Reviewing a minibinder against a Bacillota SnoaL-like protein

A phenylalanine on one of the target's helices marked this site, amid other aromatic side chains and a scattering of polar and charged ones. The target was a SnoaL-like domain-containing protein from Bacillota, and the binder a helical protein of 74 residues. All structures and outcomes here were computed rather than measured, and real binding may differ.

Target sequence: MNFLEEKTKLHELVDTFAILADEMKLHEQAQLFTEHGILESHSADGQVFTFQGREKIEKSCTDFMNLFEIHFHNNGQAVFEIQDENHATGTAYNITVLIGENENHENIMTTNGIVYHDQYQKINGQWFISKRESNFLWTKSEKYGE

Starting binder: EDDKVERIIKIIARIIGPDNEEAVEEIRKYLDKLEESGKPDKSSIFKVLRKVFKEFNVDDDDLNFVIFVIFILI

Computed backbone of the complex, before any changes:
Amino acid sequence: MNFLEEKTKLHELVDTFAILADEMKLHEQAQLFTEHGILESHSADGQVFTFQGREKIEKSCTDFMNLFEIHFHNNGQAVFEIQDENHATGTAYNITVLIGENENHENIMTTNGIVYHDQYQKINGQWFISKRESNFLWTKSEKYGE
Amino acid sequence: EDDKVERIIKIIARIIGPDNEEAVEEIRKYLDKLEESGKPDKSSIFKVLRKVFKEFNVDDDDLNFVIFVIFILI
Repeated sequence: MNFLEEKTKLHELVDTFAILADEMKLHEQAQLFTEHGILESHSADGQVFTFQGREKIEKSCTDFMNLFEIHFHNNGQAVFEIQDENHATGTAYNITVLIGENENHENIMTTNGIVYHDQYQKINGQWFISKRESNFLWTKSEKYGE
Repeated sequence: EDDKVERIIKIIARIIGPDNEEAVEEIRKYLDKLEESGKPDKSSIFKVLRKVFKEFNVDDDDLNFVIFVIFILI
């Protein structure tokens, strides 16, 4: 097993997830999960929301992203631990900026500080996300632009 | 900006509205009434949502998602 090669693949998986979200390719993004994969979101005040399976993940992410007109997922530092030939974990940081109009046609910019705690599974030579724990550490909304 | 109730109603309408217009209107009526008594807290808002979603037989997955969005954005 080439650990450097496998960690590079995991970095690309995590970055591809963010890129597909911003391109509104949420069906393709959901395929990055295993078939019964879990997206588990934790709000800043400790509430937990779980979306299981590619279909539910695609629908929830699509509905969430459709609340905004501009989407920007910027991944930061990420570290991976390869546990065996087909299992890995990771911690990845992300700042997401989402911009959309309120009722008064004012642009509202919502910024999220997020830490992902991920579990990965390798199937037929390809890494998938088996569980993504999205920890929304803080969120801020403000008027944007002119 | 201080119109959190209107933002919440917009979110609900986007998520369930096309198939559940009567439920959205009922939620608006309850939330407008709550707002007359002061700024409603999240607990009061979620009680209204659970009640109306049950009465109009709206999907529980949609309720869970609406609550999730409110906790993330509001």

That phenylalanine, target Phe64, met binder Phe65, Phe68, Ile72 and Leu73, all on helix 4. The binder's helix 1 ran past target Leu67 and Glu103. Both chains had a Phe68. Each round made one or more swaps in the template, the best design up to that point, and was judged against it.

Round 1 made F68V+V69F in helix 4. Binder Phe68 had rested among target Ser41, Phe49, Phe51 and Phe64, and binder Val69 against target Leu67. The variant was predicted to bind far less strongly than the template and was dropped. It could not be placed reliably on the target, leaving no new contacts to read. Emptying an aromatic pocket, crowding the adjacent position, or both may have been responsible.

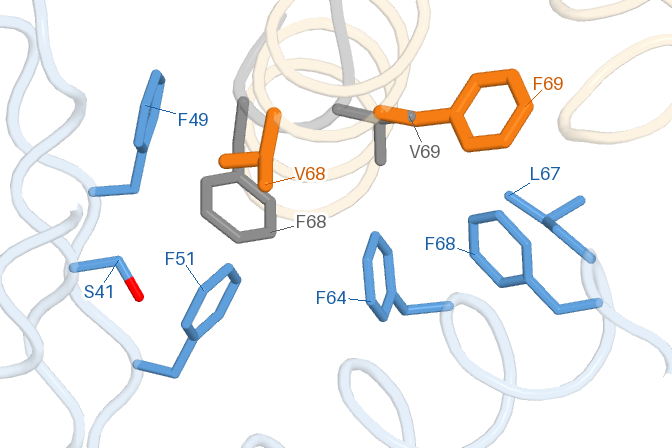
F68V+V69F near target Phe49, Phe51, Phe64 and Leu67, with old side chains in gray, new ones in orange and target residues in blue. In every panel, a dashed line is a polar contact in that particular model; the text goes by what most predictions agree on, which may be fewer bonds.

Round 2 tried K10Y in helix 1, where the lysine had only grazed target Asn102 and Glu103. In the model, the swap left the binder far better at binding, and this design became the template. Tyr10 settled against both residues, and binder Glu6 no longer sat near the like charge of target Glu103. The broad ring probably offered a better resting surface than a flexible lysine, and reduced repulsion may have helped.

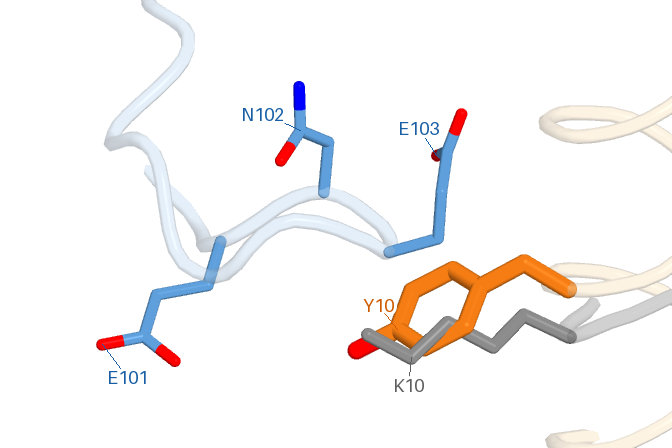
K10Y beside target Glu101, Asn102 and Glu103.

Round 3 introduced N64Q+I72L in helix 4. Binder Asn64 had brushed target Phe49 and Phe51, while Ile72 had lain against target Ser43, Phe64 and Phe136. With the pair in place, predicted binding fell, and the template stood. Gln64 skimmed only Phe49, Leu72 lost Ser43, and binder Phe68 came away from target Phe64, although binder Asp62 gained a salt bridge to target Lys59. Isoleucine's branching may fit this spot better, but neither swap was tested alone.

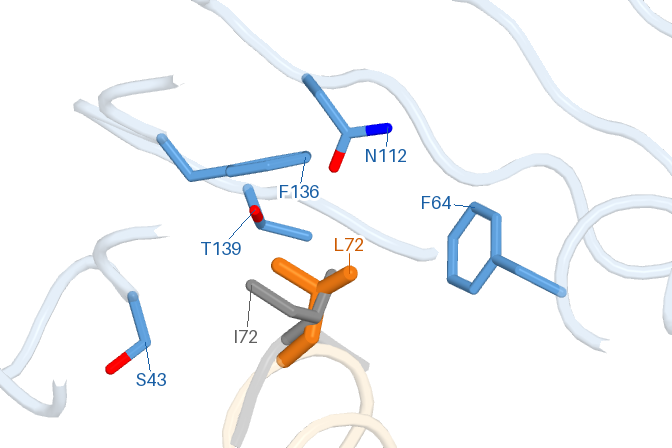
I72L among target Ser43, Phe64 and Phe136.

Round 4 combined F65A+I72Y. Binder Phe65 had covered target Phe51, Ser60, Asp63 and Phe64, and Ile72 had met target Ser43, Phe64 and Phe136. The variant was expected to bind less strongly than the template and was set aside. Ala65 scarcely reached Phe51. Tyr72 exchanged Ser43 for target Thr110 and Asn112, hydrogen bonding to the latter, while binder Phe68 lost target Phe51. The new bond apparently did not offset the disturbed packing, whichever swap caused it.

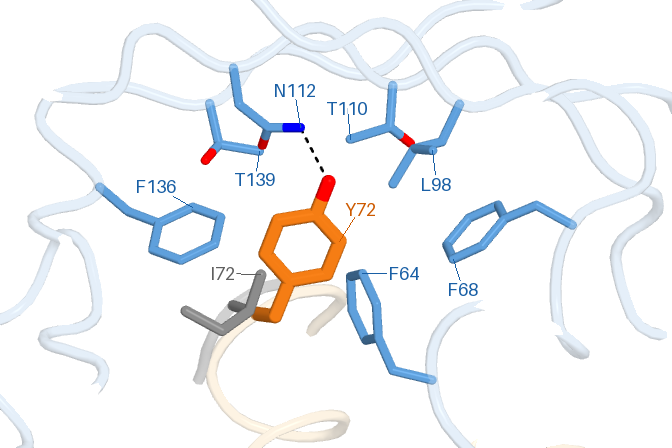
I72Y with target Phe64, Thr110, Asn112 and Phe136.

Round 5 tested F65Y, adding a hydroxyl to the ring that lay on target Phe51, Ser60, Asp63 and Phe64. In the model, the binder appeared far worse at binding, and the swap was discarded. Tyr65 kept those neighbors and hydrogen bonded to the backbone of Ser60 and Phe64. However, binder Phe68 lost target Phe64 and binder Val69 lost target Leu67. Accommodating the hydroxyl probably shifted helix 4 at the expense of more useful packing.

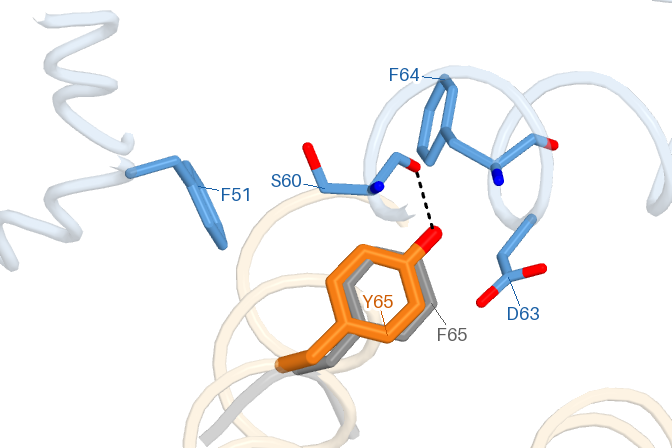
F65Y against target Phe51, Ser60, Asp63 and Phe64.

Round 6 made D3E+L73Q. Binder Asp3, in the opening loop, had lightly touched target Glu103, and Leu73 had leaned on target Phe64 and Phe68. With these swaps, computed binding fell, so neither was kept. Glu3 remained marginal, and Gln73 only grazed the two rings and target Thr110. The salt bridge from binder Asp62 to target Lys59 appeared again. Placing a polar amide on an aromatic patch seemed the likelier cost.

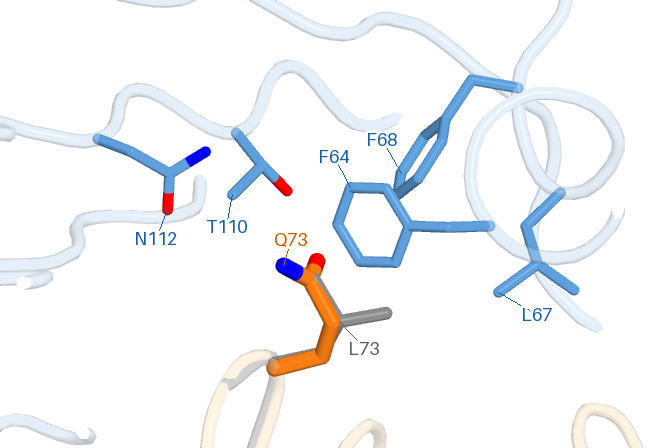
L73Q near target Phe64, Phe68 and Thr110.

Round 7 tried F68Y+L73Q. Binder Phe68 had contacted target Ser41, Phe49, Phe51 and Phe64, and Leu73 the target's Phe64 and Phe68. The variant was predicted to bind less strongly than the template, which was retained. Tyr68 hydrogen bonded to Ser41 but lost Phe64, while Gln73 stayed on both rings and hydrogen bonded to target Asn112. Polar groups give up water when buried, and these bonds may not have repaid that cost.

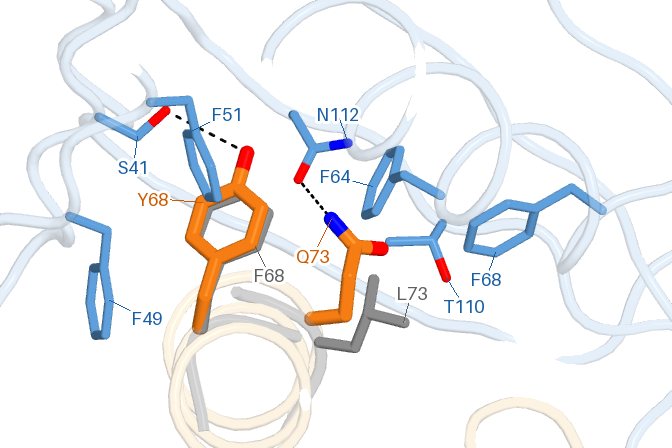
F68Y+L73Q with target Ser41, Phe49, Phe64, Phe68 and Asn112.

Round 8 paired Y10K+F71N. Binder Tyr10 had rested on target Asn102 and Glu103, and Phe71, in helix 4, on target Asp45, Gln47 and Phe49. The modelled binder came out far worse at binding, and the pair was dropped. Lys10 hydrogen bonded to the backbone of target Glu101, Asn71 kept only Phe49, and binder Phe68 lost target Phe64. Undoing the large gain of round 2 could explain much of this, so little could be concluded about position 71.

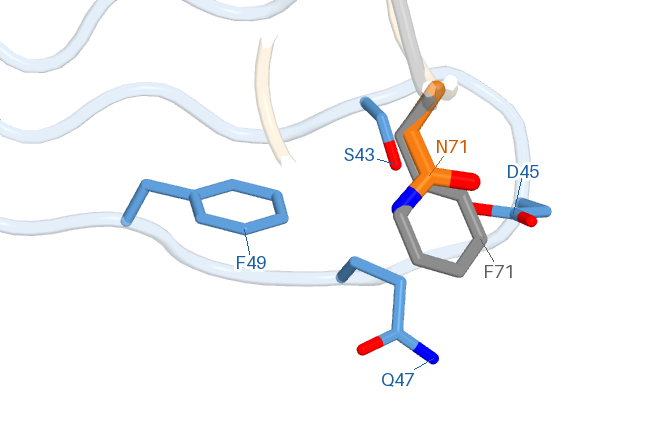
F71N beside target Ser43, Asp45, Gln47 and Phe49.

Round 9 made Y10K+L73F, replacing the tyrosine on target Asn102 and Glu103 and the leucine on target Phe64 and Phe68. With both in place, predicted binding fell steeply, and the template was unchanged. No dependable bound arrangement emerged. Losing the tyrosine probably hurt again, and whether the larger ring at position 73 added crowding remained unresolved.

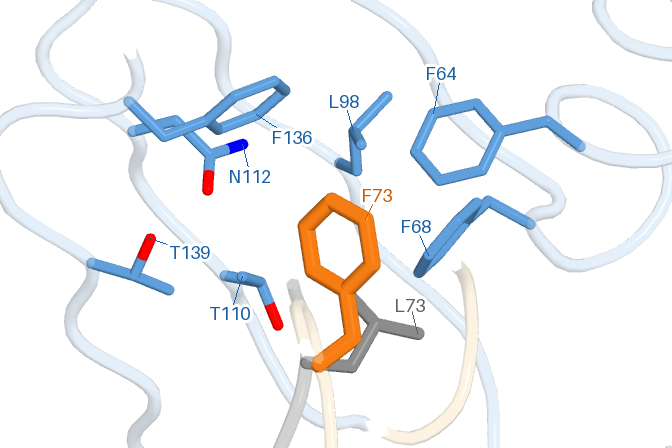
L73F with target Phe64, Phe68, Thr110 and Phe136.

Round 10 introduced Y10L+N64D. Binder Tyr10 had lain across target Asn102 and Glu103, while Asn64 had just reached target Phe49 and Phe51. Binding was expected to be weaker than the template's, and the variant was not kept. Leu10 held only Asn102, and Asp64 found no lasting partner. Binder Arg14 lost its hydrogen bond to the backbone of target Asn66, though binder Arg28 gained a salt bridge to Glu103. Leucine may have covered too little surface, but the added charge could also have contributed.

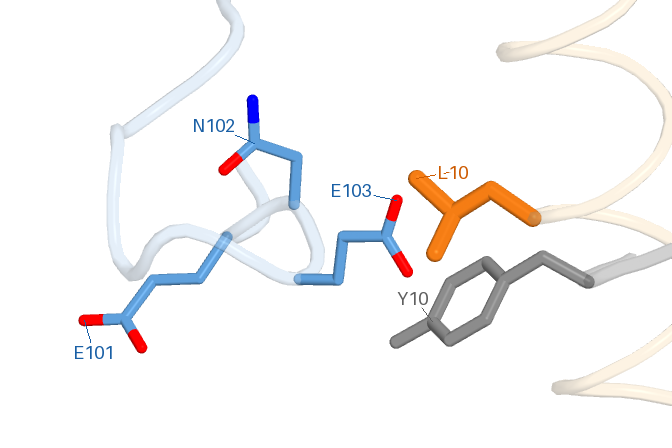
Y10L next to target Glu101, Asn102 and Glu103.

Round 11 tested F68L alone, changing the binder ring seated among target Ser41, Phe49, Phe51 and Phe64. In the model, this left the binder worse at binding, so phenylalanine stayed. Leu68 retained all but Phe64, and binder Ile72 slipped off target Ser43. Hydrophobicity alone seemed insufficient in a pocket whose aromatic walls probably favored the reach and flat face of a ring.

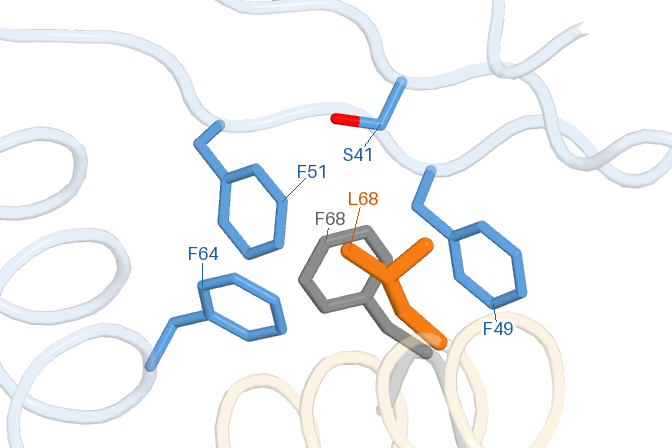
F68L among target Ser41, Phe49, Phe51 and Phe64.

Round 12 tried S43E+I67M. Binder Ser43, in helix 3, had made no consistent contact, and Ile67, in helix 4, had touched target Phe49. With these swaps, predicted binding stayed about level, and the template was kept. Glu43 remained off the interface and Met67 still met Phe49. One hydrophobic side chain apparently substituted for another.

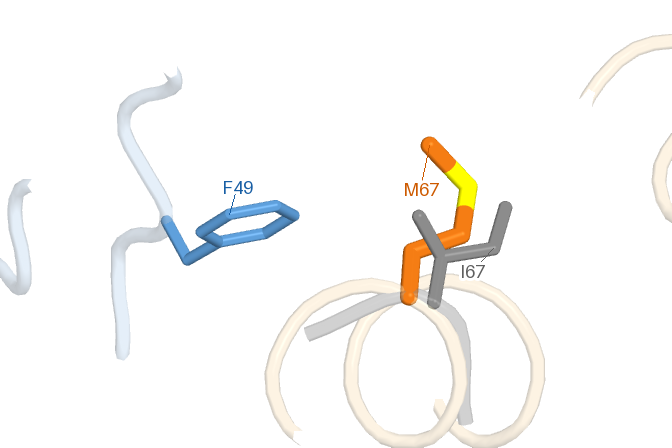
I67M beside target Phe49.

Round 13 made Y10I, again replacing the binder ring that lay on target Asn102 and Glu103. The variant was computed to bind less strongly than the template and was set aside. Ile10 contacted both residues, but binder Glu6 was back near Glu103. This suggested that tyrosine supplied more than generic hydrophobic contact, perhaps by helping to hold the acidic side chains apart.

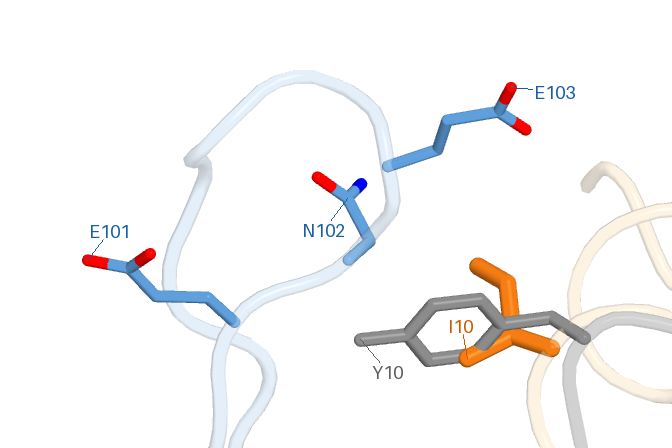
Y10I near target Glu101, Asn102 and Glu103.

Round 14 combined I67Q+F71S, a turn apart on helix 4. Binder Ile67 had leaned on target Phe49, and Phe71 on target Asp45, Gln47 and Phe49. In the model, the pair made the binder better at binding, and it entered the template. Gln67 and Ser71 both touched Phe49, while binder Ile72 lost target Phe64. The contacts did not explain the gain. Polar side chains may suit this edge of the site, but neither swap could be credited separately.

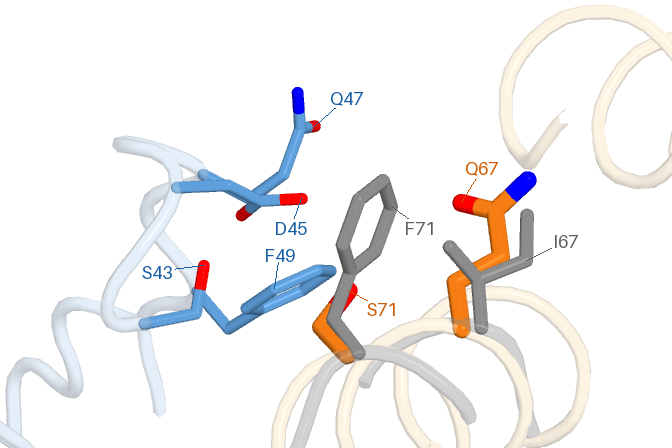
I67Q+F71S with target Ser43, Asp45, Gln47 and Phe49.

Round 15 introduced F65L+Q67M. Binder Phe65 had spanned target Phe51, Ser60, Asp63 and Phe64, and Gln67 had met target Phe49. With both in place, expected binding held roughly steady, and neither was adopted. Each new residue kept its predecessor's partners. Gains elsewhere, including binder Ile15 on target Leu67 and binder Phe46 on target Gln47, may have balanced losses such as binder Phe68 leaving target Phe51.

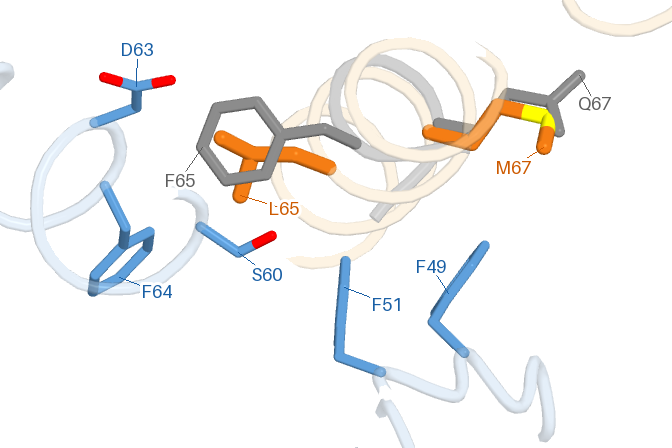
F65L+Q67M against target Phe49, Phe51, Ser60, Asp63 and Phe64.

Round 16 isolated F65L, at the binder ring touching target Phe51, Ser60, Asp63 and Phe64. The variant was predicted to bind about as strongly as the template, which stayed. Leu65 kept only Phe51 and Asp63, and binder Phe68 again lost Phe51. Binder Ile15 reached target Leu67, and binder Asp62 paired with target Lys59 while nearing the like charge of Asp63. An aromatic ring at position 65 thus seemed dispensable.

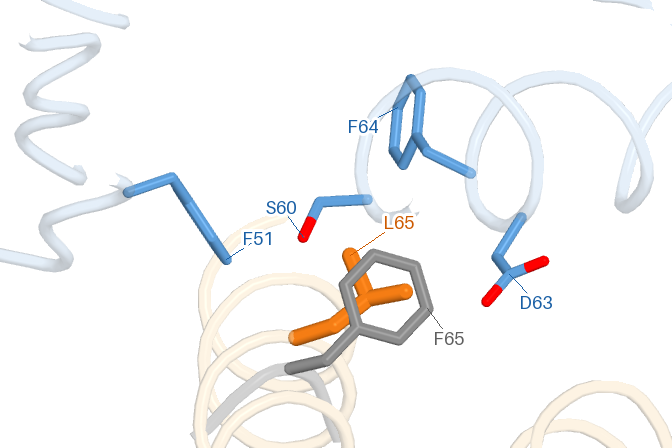
F65L beside target Phe51, Ser60, Asp63 and Phe64.

Round 17 tried V69W+L73T. Binder Val69 had rested on target Leu67, and Leu73 on target Phe68. In the model, the swaps left the binder worse at binding, and they were dropped. Trp69 reached target Phe64 as well as Leu67, but Thr73 only skimmed target Thr139 and Ser141, and binder Arg14 lost a hydrogen bond to the backbone of Leu67. The tryptophan may have been too bulky, or may simply have failed to make up for the missing leucine.

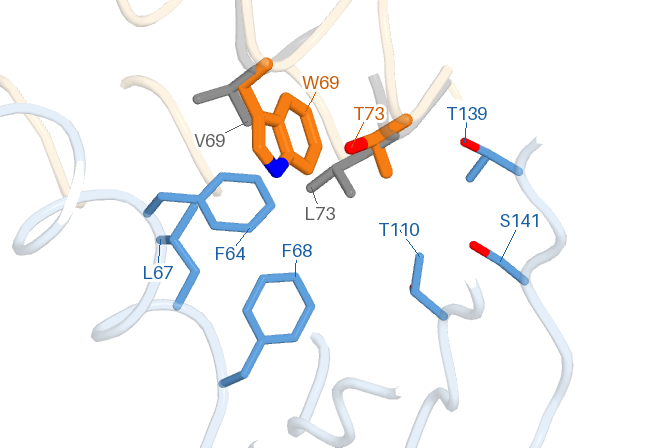
V69W+L73T near target Phe64, Leu67, Phe68, Thr139 and Ser141.

Round 18 made D32R+F65S. Binder Asp32, in helix 2, had no regular target partner, whereas Phe65 had covered target Phe51, Ser60, Asp63 and Phe64. With the pair in place, predicted binding rose, and this became the template. Ser65 sat against Asp63 and hydrogen bonded to it, while Arg32 stayed off the interface. Binder Ile15 gained Asp63 and binder Phe46 gained target Gln47 and Phe49, though binder Arg14 lost its bond to the backbone of target Leu67. A small hydrogen bond donor may have suited the aspartate and let other helices settle closer, but the charge reversal at position 32 could also have mattered.

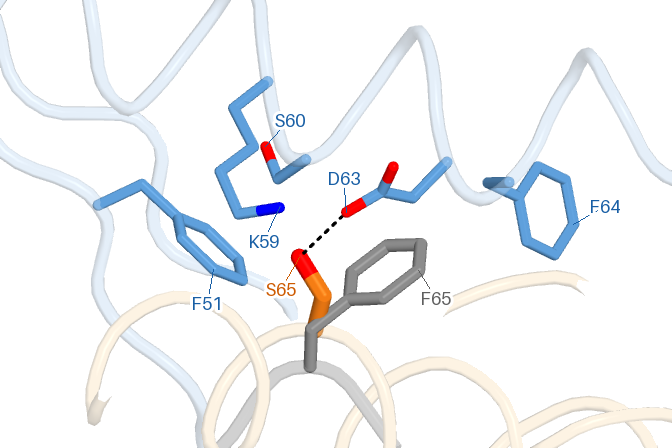
F65S with target Phe51, Lys59, Ser60, Asp63 and Phe64.

The best design overall carried K10Y+D32R+F65S+I67Q+F71S. It was predicted to bind far more strongly than the starting binder, with a confidently modelled interface.

Final binder: EDDKVERIIYIIARIIGPDNEEAVEEIRKYLRKLEESGKPDKSSIFKVLRKVFKEFNVDDDDLNSVQFVISILI

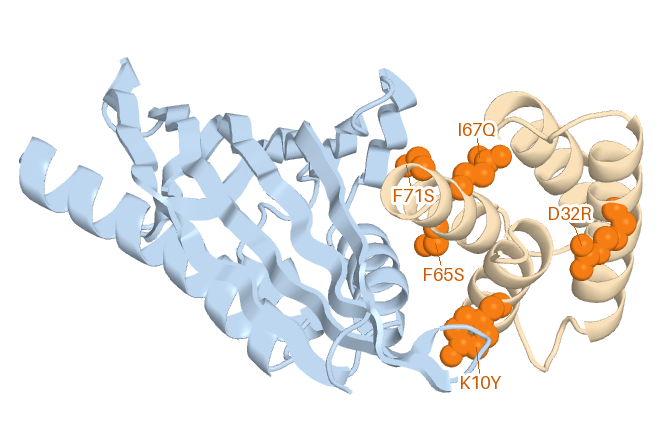
The whole final complex, with the target in pale blue, the binder in pale orange and side chains that differ from the start as orange spheres.

The predictions favored a hydrophobic core on helix 4, centered on target Phe64. Binder Phe68 filled the pocket lined by target Phe49, Phe51 and Phe64, where even leucine fell short. Binder Val69, Ile72 and Leu73 extended that core toward target Leu67, Phe136 and Phe68, respectively. Every variant altering these aliphatic residues fared worse, although each carried two swaps. On helix 1, tyrosine was the preferred side chain at position 10, against target Asn102 and Glu103.

Around the core, the predictions favored a more polar rim, with binder Ser65 at target Asp63 and binder Gln67 and Ser71 by target Phe49, all adopted in paired swaps. Binder Lys42, Asp61 and Asp62 formed salt bridges with target Asp45, Lys56 and Lys59, and binder Arg14 held the backbone of target Asn66, though none of these positions was varied. The changes to avoid, by these predictions, were tyrosine at binder position 65, losing the ring at 10 or 68, and probably polar groups at 68, 72 or 73. New hydrogen bonds did not rescue variants that disturbed the packing of binder Phe68.